Designing a Minibinder Against 6-Carboxy-5,6,7,8-Tetrahydropterin Synthase

The starting design is an 86-residue minibinder that lays four strands and their neighboring loops against bacterial 6-carboxy-5,6,7,8-tetrahydropterin synthase. All structures and binding effects described here are predicted by computation, and none has been measured.

Target sequence: MTASTGERELVTIELYKEAMKFSAGHFTIFSADRRERMHGHNFAVQVSITGEPDDNGMMGDYGQFKRIVSGLCAGLDEWFLLPGRSPHLKLRDDGECVYAEFAGRTLPFLRSEVQVLPIRNITVEELARYLCARLVDDGQVLAVAPIHALTVKVSSGPGQLGAASWRRGA

Starting binder sequence: SEEEEKKLKEKLKKEGKEIVKKLIKEGKFKYNLVIINFAKEIPEDAKVSRMTFNVDGKIYNVDYILDKKNKILRIIVQKGKEEEEQ

A model of the two together, with the target as the first chain:
Amino acid sequence: MTASTGERELVTIELYKEAMKFSAGHFTIFSADRRERMHGHNFAVQVSITGEPDDNGMMGDYGQFKRIVSGLCAGLDEWFLLPGRSPHLKLRDDGECVYAEFAGRTLPFLRSEVQVLPIRNITVEELARYLCARLVDDGQVLAVAPIHALTVKVSSGPGQLGAASWRRGA
Amino acid sequence: SEEEEKKLKEKLKKEGKEIVKKLIKEGKFKYNLVIINFAKEIPEDAKVSRMTFNVDGKIYNVDYILDKKNKILRIIVQKGKEEEEQ
């Protein structure tokens, strides 16, 4: 028996399935007193997974990877997204509504219409960081195969792409 | 230090599971979201510690917003949508 498993080459697979998309409302915050008006995008998600293939040359069950990523996307679809870590947006709820206060003015949202993400801003780069963190921290994708690195890319349309990466041991 | 961060994550994980169980027992998840505020404002250098729990076959996310001294500023609890058991 040879102890050469650490000598295996790493491979990368790209996931960009039709179901790896979500439509969501948002606004970008630029400063303490300037933000976009409310609007939305059709966001597309692409994930690169780098790891050790098994003895049959496979990186685990592609269906599991697809379901995990698509499930995260489905969880954002048809929501208005608020940045729960923004220093410029005060958030509270009264059990029925979420109130978002910006620059002294308040936007009321029905609680059933919004999600509050633990990111600073609802931008493609922060969404990429959020999704990457969810894939890693939840342990779901890491349990599928011996994964060494992940890259998540989020697009809001042609010309805009945010990316975030994770690497084992970094 | 890394040991302090491991100890904090372990504590937050244990407490987070209890928070989810309490919210379920109190019927707080008629809606998919609960926000618990401990601070009026979030500083620019705030940190996040994220946890995911499976309770009775349903997925719950707990996001702790922390200051640099690891004081809890906000907890965001989100109930996942009903998903098929695979």

The binder's first strand hydrogen-bonds to target Leu91 and Asp93 through Ile35 and Asn37. Binder Val48, Asp63 and Ile65 gather around target Pro118, while binder Arg50 reaches Arg134, Asp137 and Asp138. Each variant is compared with the parent sequence, the best design up to that point.

The first substitution, L33G, raises predicted affinity sharply. Leu33, in a binder loop, lies against target Val116 and forms a backbone hydrogen bond to Arg111. Glycine keeps that bond, while binder Ile35 gains contact with target Leu91 and Val116, and binder Ile76 with Pro118. Removing the side chain may let the strands settle closer. Gly33 enters the parent sequence.

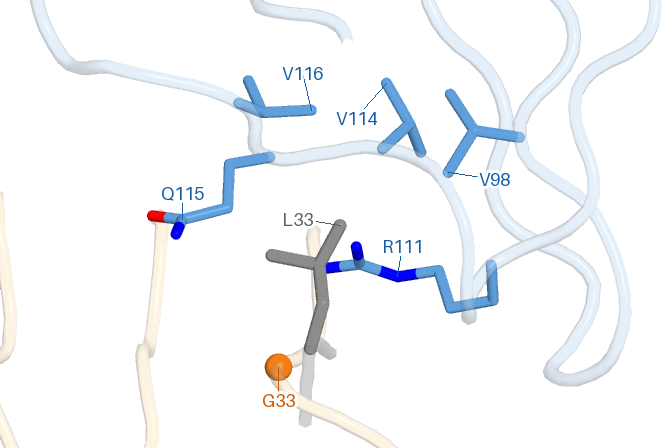
L33G near target Arg111 and Val116, with the old side chain gray, the new residue orange and target residues blue. In every panel, a dashed line is a polar contact in that particular model; the text counts only contacts that most of the models share.

With D63Y, predicted affinity falls steeply. Asp63, on the binder's third strand, rests against target Pro118, whereas the tyrosine variant has no reliable binding pose. An aromatic ring may be too large here.

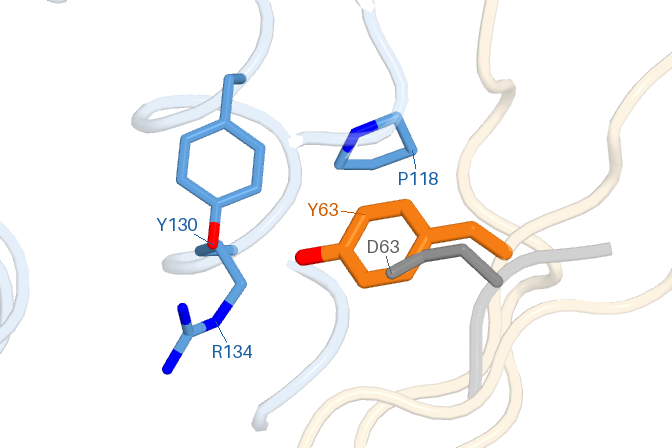
D63Y overlaid on the parent's pose, near target Pro118, Tyr130 and Arg134.

R50F is also predicted to bind much worse. Arg50, on the second strand, contacts target Asp137 and Arg134, despite sharing the latter's positive charge. Phenylalanine removes that repulsion, yet the binder can no longer be placed with confidence. The rigid ring may fit poorly against this target helix.

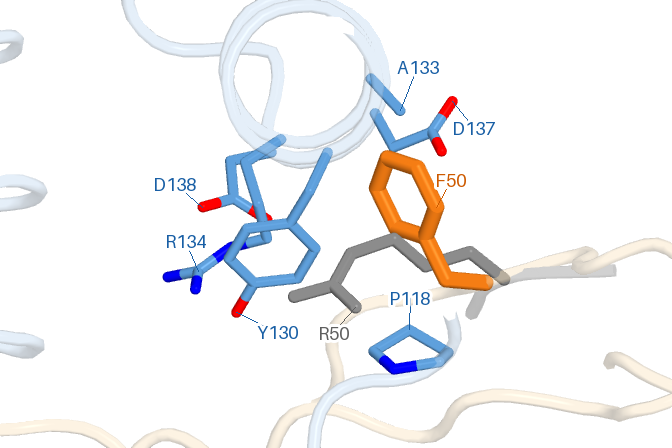
R50F overlaid on the parent's pose, near target Ala133, Arg134 and Asp137.

Predicted affinity increases with Q78N, on the fourth strand. Glutamine hydrogen-bonds to target Gln115, while asparagine, one methylene shorter, bonds to the backbone of Val116. A short amide paired with a relatively fixed backbone group plausibly makes a steadier link. Asn78 is carried forward.

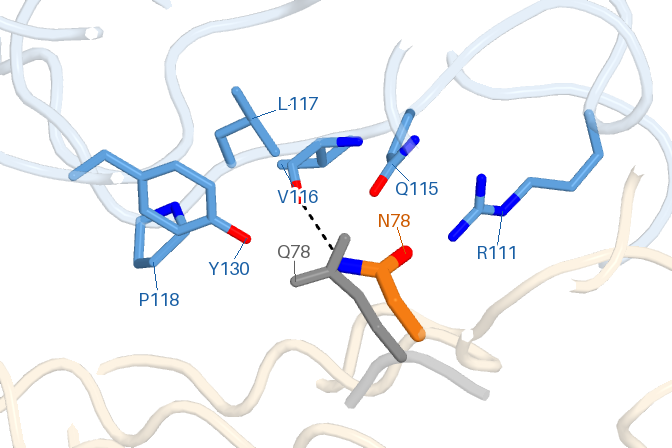
Q78N beside target Gln115 and Val116.

A variant combining V34Y, I65H and E83M is predicted to bind far worse, and its pose is uncertain. In the parent, loop residue Val34 grazes target Asp93 and Arg111, Ile65 sits on the third strand against target Arg85 and Pro118, and loop residue Glu83 has no lasting contact. Placing a polar ring at 65 is a reasonable suspect, but the three effects cannot be separated.

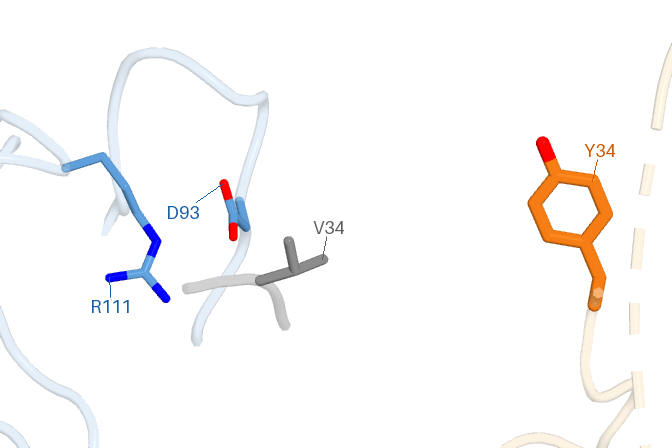
V34Y overlaid on the parent's pose, near target Asp93 and Arg111.

E83R leaves predicted affinity essentially unchanged. Neither side chain engages the target consistently, which probably explains why reversing the charge matters so little. The parent keeps Glu83.

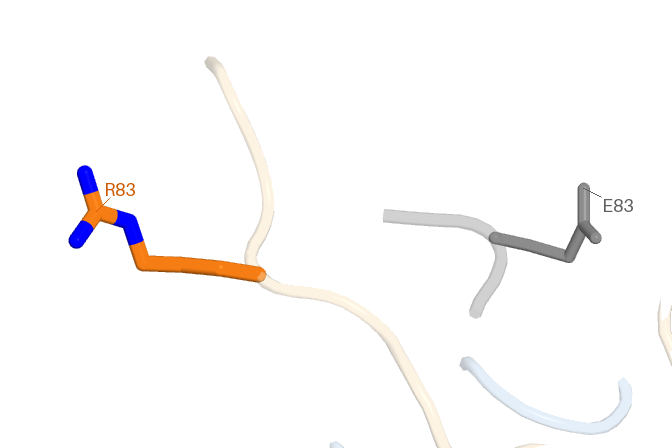
E83R with the parent overlaid on the variant's pose and no target residue close enough to show.

R50L causes a large decrease in predicted affinity. The parent's arginine lies along target Ala133 and Arg134 and forms a salt bridge with Asp137. Leucine contacts Tyr130, Ala133 and Arg134, but the salt bridge is gone and the binder adopts a different pose. In this sequence, the nonpolar contacts apparently do not make up for those changes.

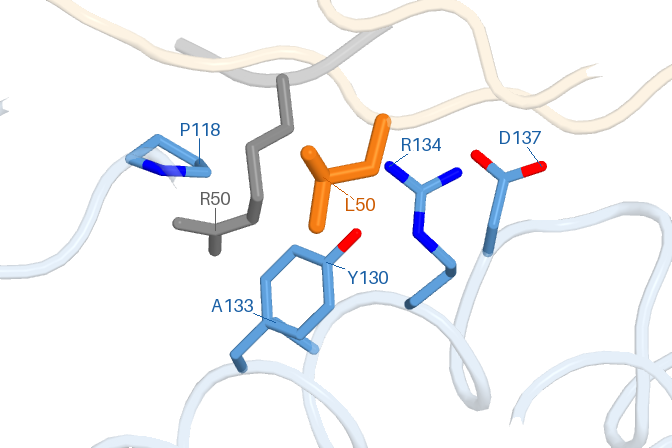
R50L among target Tyr130, Ala133, Arg134 and Asp137.

Predicted affinity drops heavily with N61F. Asn61, on the third strand, lies against target Arg134, and no dependable pose emerges with phenylalanine. Although aromatic rings can stack on arginine, this position may lack the room.

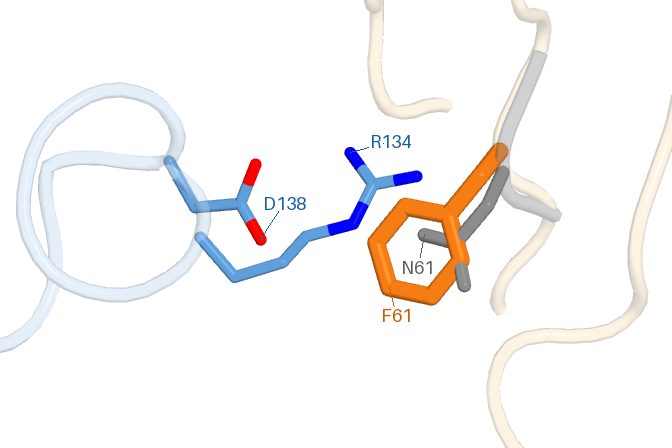
N61F overlaid on the parent's pose, near target Arg134 and Asp138.

The N78K variant is predicted to bind much worse. Asparagine supplies the hydrogen bond to the target's Val116 backbone, and with lysine the binding arrangement becomes uncertain. Lysine is probably too long to reproduce that bond, and it brings positive charge to an arginine-rich surface.

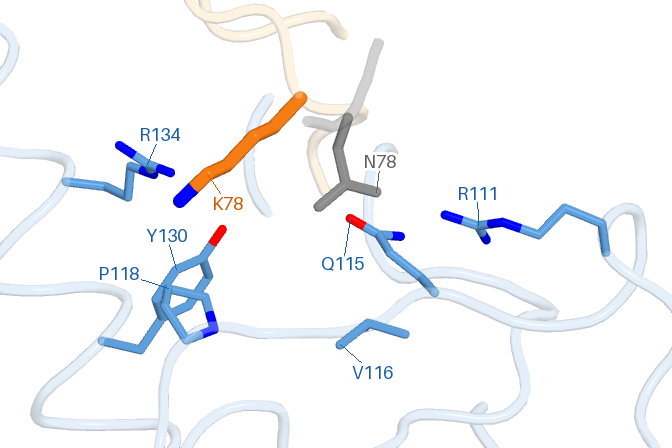
N78K overlaid on the parent's pose, near target Arg111, Gln115, Val116 and Arg134.

Though chemically conservative, I65M lowers predicted affinity greatly. Isoleucine fits against target Arg85 and Pro118, while methionine yields no trustworthy pose. Greasiness alone seems insufficient: isoleucine's compact, branched shape also suits a strand, and both methionine and the earlier histidine lack it.

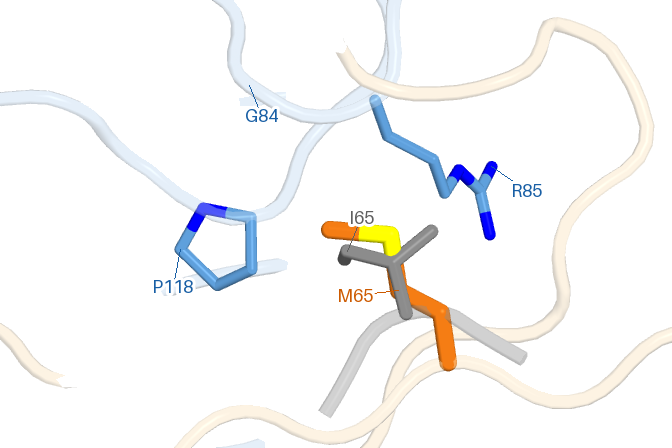
I65M overlaid on the parent's pose, near target Gly84, Arg85 and Pro118.

D63Y, tried again in the current parent sequence, once more makes predicted affinity fall steeply. Asp63 now forms a salt bridge with target Arg134 besides touching Pro118. Tyrosine cannot supply that charge, and again the pose is unresolved. Since the earlier loss came without this bridge in the parent, bulk probably matters as well.

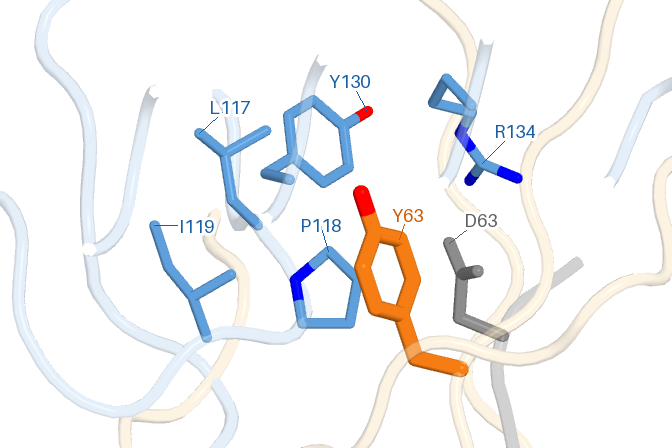
D63Y overlaid on the parent's pose, near target Pro118, Tyr130 and Arg134.

When Y31D, V34P and R50L are made together, predicted affinity rises. In the binder loop, Asp31 gives up tyrosine's hydrogen bond and packing with target Glu96 but stays against Arg111 and Ser112, where a negative charge may suit the arginine. Pro34, like valine, only brushes Asp93 and Arg111, though it may stiffen the loop. Leu50 loses the Asp137 salt bridge and the like-charge pairing with Arg134, and nestles against Pro118, Ala133 and Arg134.

Elsewhere, binder Thr52 gains a hydrogen bond to target Arg134, binder Asn78 contacts Gln115, and binder Lys81 contacts Ala74. Binder Lys30 loses a salt bridge to Glu96, Asn32 a hydrogen bond to Val114, and Ile35 its packing on Asp93. No single substitution can take the credit. However, R50L alone was strongly unfavorable, so its effect appears to depend on one or both loop changes. All three pass into the parent sequence.

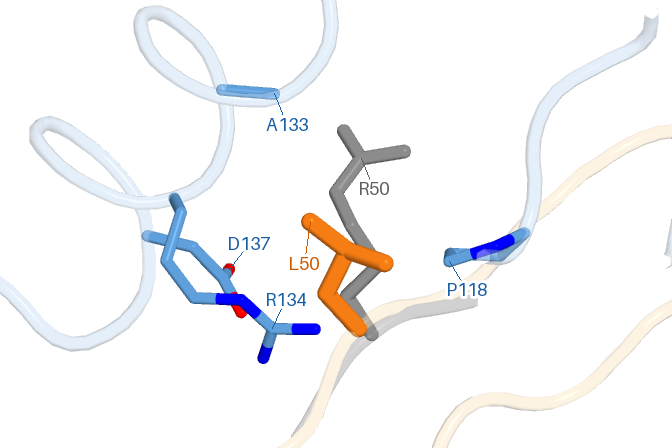
R50L among target Pro118, Ala133, Arg134 and Asp137.

The K40T variant is predicted to bind about as well as its parent. Lysine and threonine both merely skim target Lys90 from a binder loop, so little seems to depend on this position. Lys40 stays.

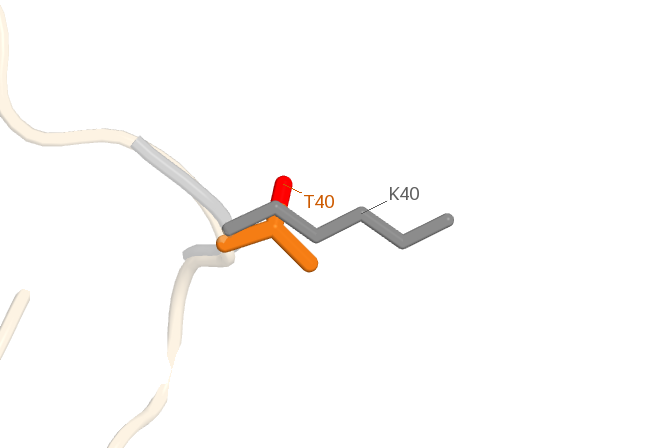
K40T, with no target residue near enough to be drawn.

A46Y brings a large fall in predicted affinity. Alanine, in a binder loop, hardly reaches target Arg85, whereas tyrosine rests against it. New hydrogen bonds also join binder Asn32 to target Val114 and binder Thr52 to Asp138. However, binder Glu41 loses its packing and salt bridge with Lys90, and binder Glu44 leaves Pro87. The ring may push its own loop away, costing more than it adds.

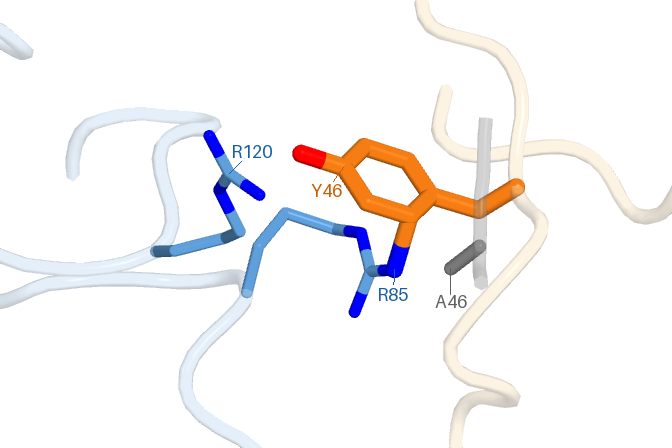
A46Y near target Arg85 and Arg120.

With G33L, which restores the original leucine, predicted affinity decreases. Glycine's backbone hydrogen bond to target Arg111 disappears, and leucine makes only glancing contact with Asp93 and Arg111. Binder Lys9 gains a salt bridge to Asp137 and Ile35 regains packing on Asp93, but binder Asp31 leaves Ser112 and Asn78 loses both Gln115 and its bond to Val116. As in the first variant, the loop seems to seat better without a side chain here.

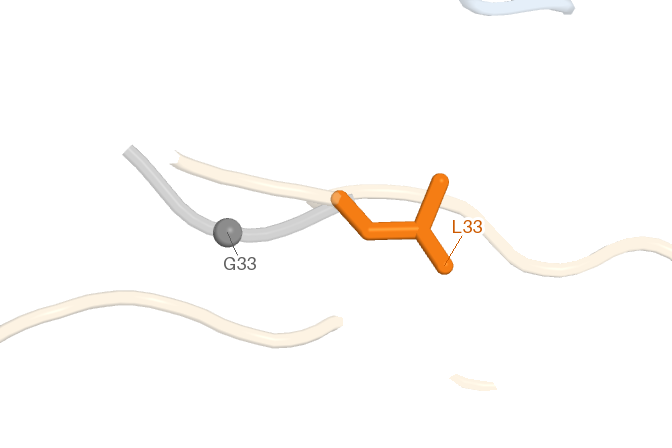
G33L with the parent overlaid on the variant's pose and no target residue within drawing distance.

The best design therefore carries Y31D, L33G, V34P, R50L and Q78N. Its interface is modelled with confidence, and it is predicted to bind far better than the starting design.

Final binder sequence: SEEEEKKLKEKLKKEGKEIVKKLIKEGKFKDNGPIINFAKEIPEDAKVSLMTFNVDGKIYNVDYILDKKNKILRIIVNKGKEEEEQ

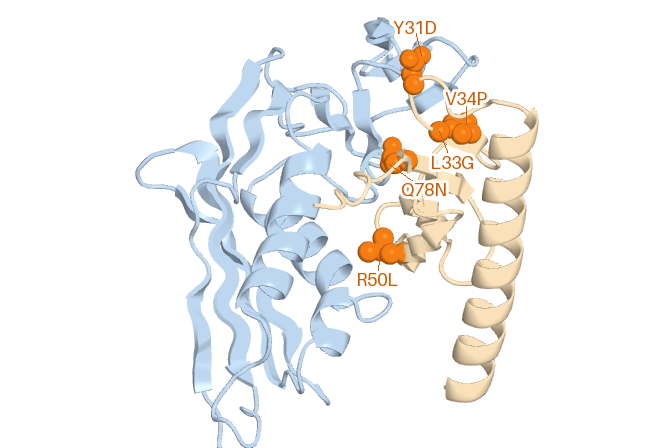
The final complex, with the target pale blue, the binder pale orange and side chains that differ from the start as orange spheres.

The predictions favor a binder that covers the target's Val116 and Pro118 region with branched, nonpolar side chains at 35, 48, 65 and 76. Hydrogen bonds to the target backbone surround this core, from binder Gly33 to Arg111, Ile35 to Asp93, Asn37 to Leu91, Arg74 to Gly84 and Asn78 to Val116. Glycine is preferred at 33, a short amide at 78 and isoleucine at 65, although several other core positions remain untested.

Around target Arg134, the predictions favor small polar or acidic binder residues, as in Thr52, Asn61 and Asp63, with leucine at 50 favored only in the company of Asp31 and Pro34. They weigh against aromatic rings at 46, 50, 61 and 63, methionine at 65 and lysine at 78, while the changes tried alone at peripheral positions 40 and 83 make little difference.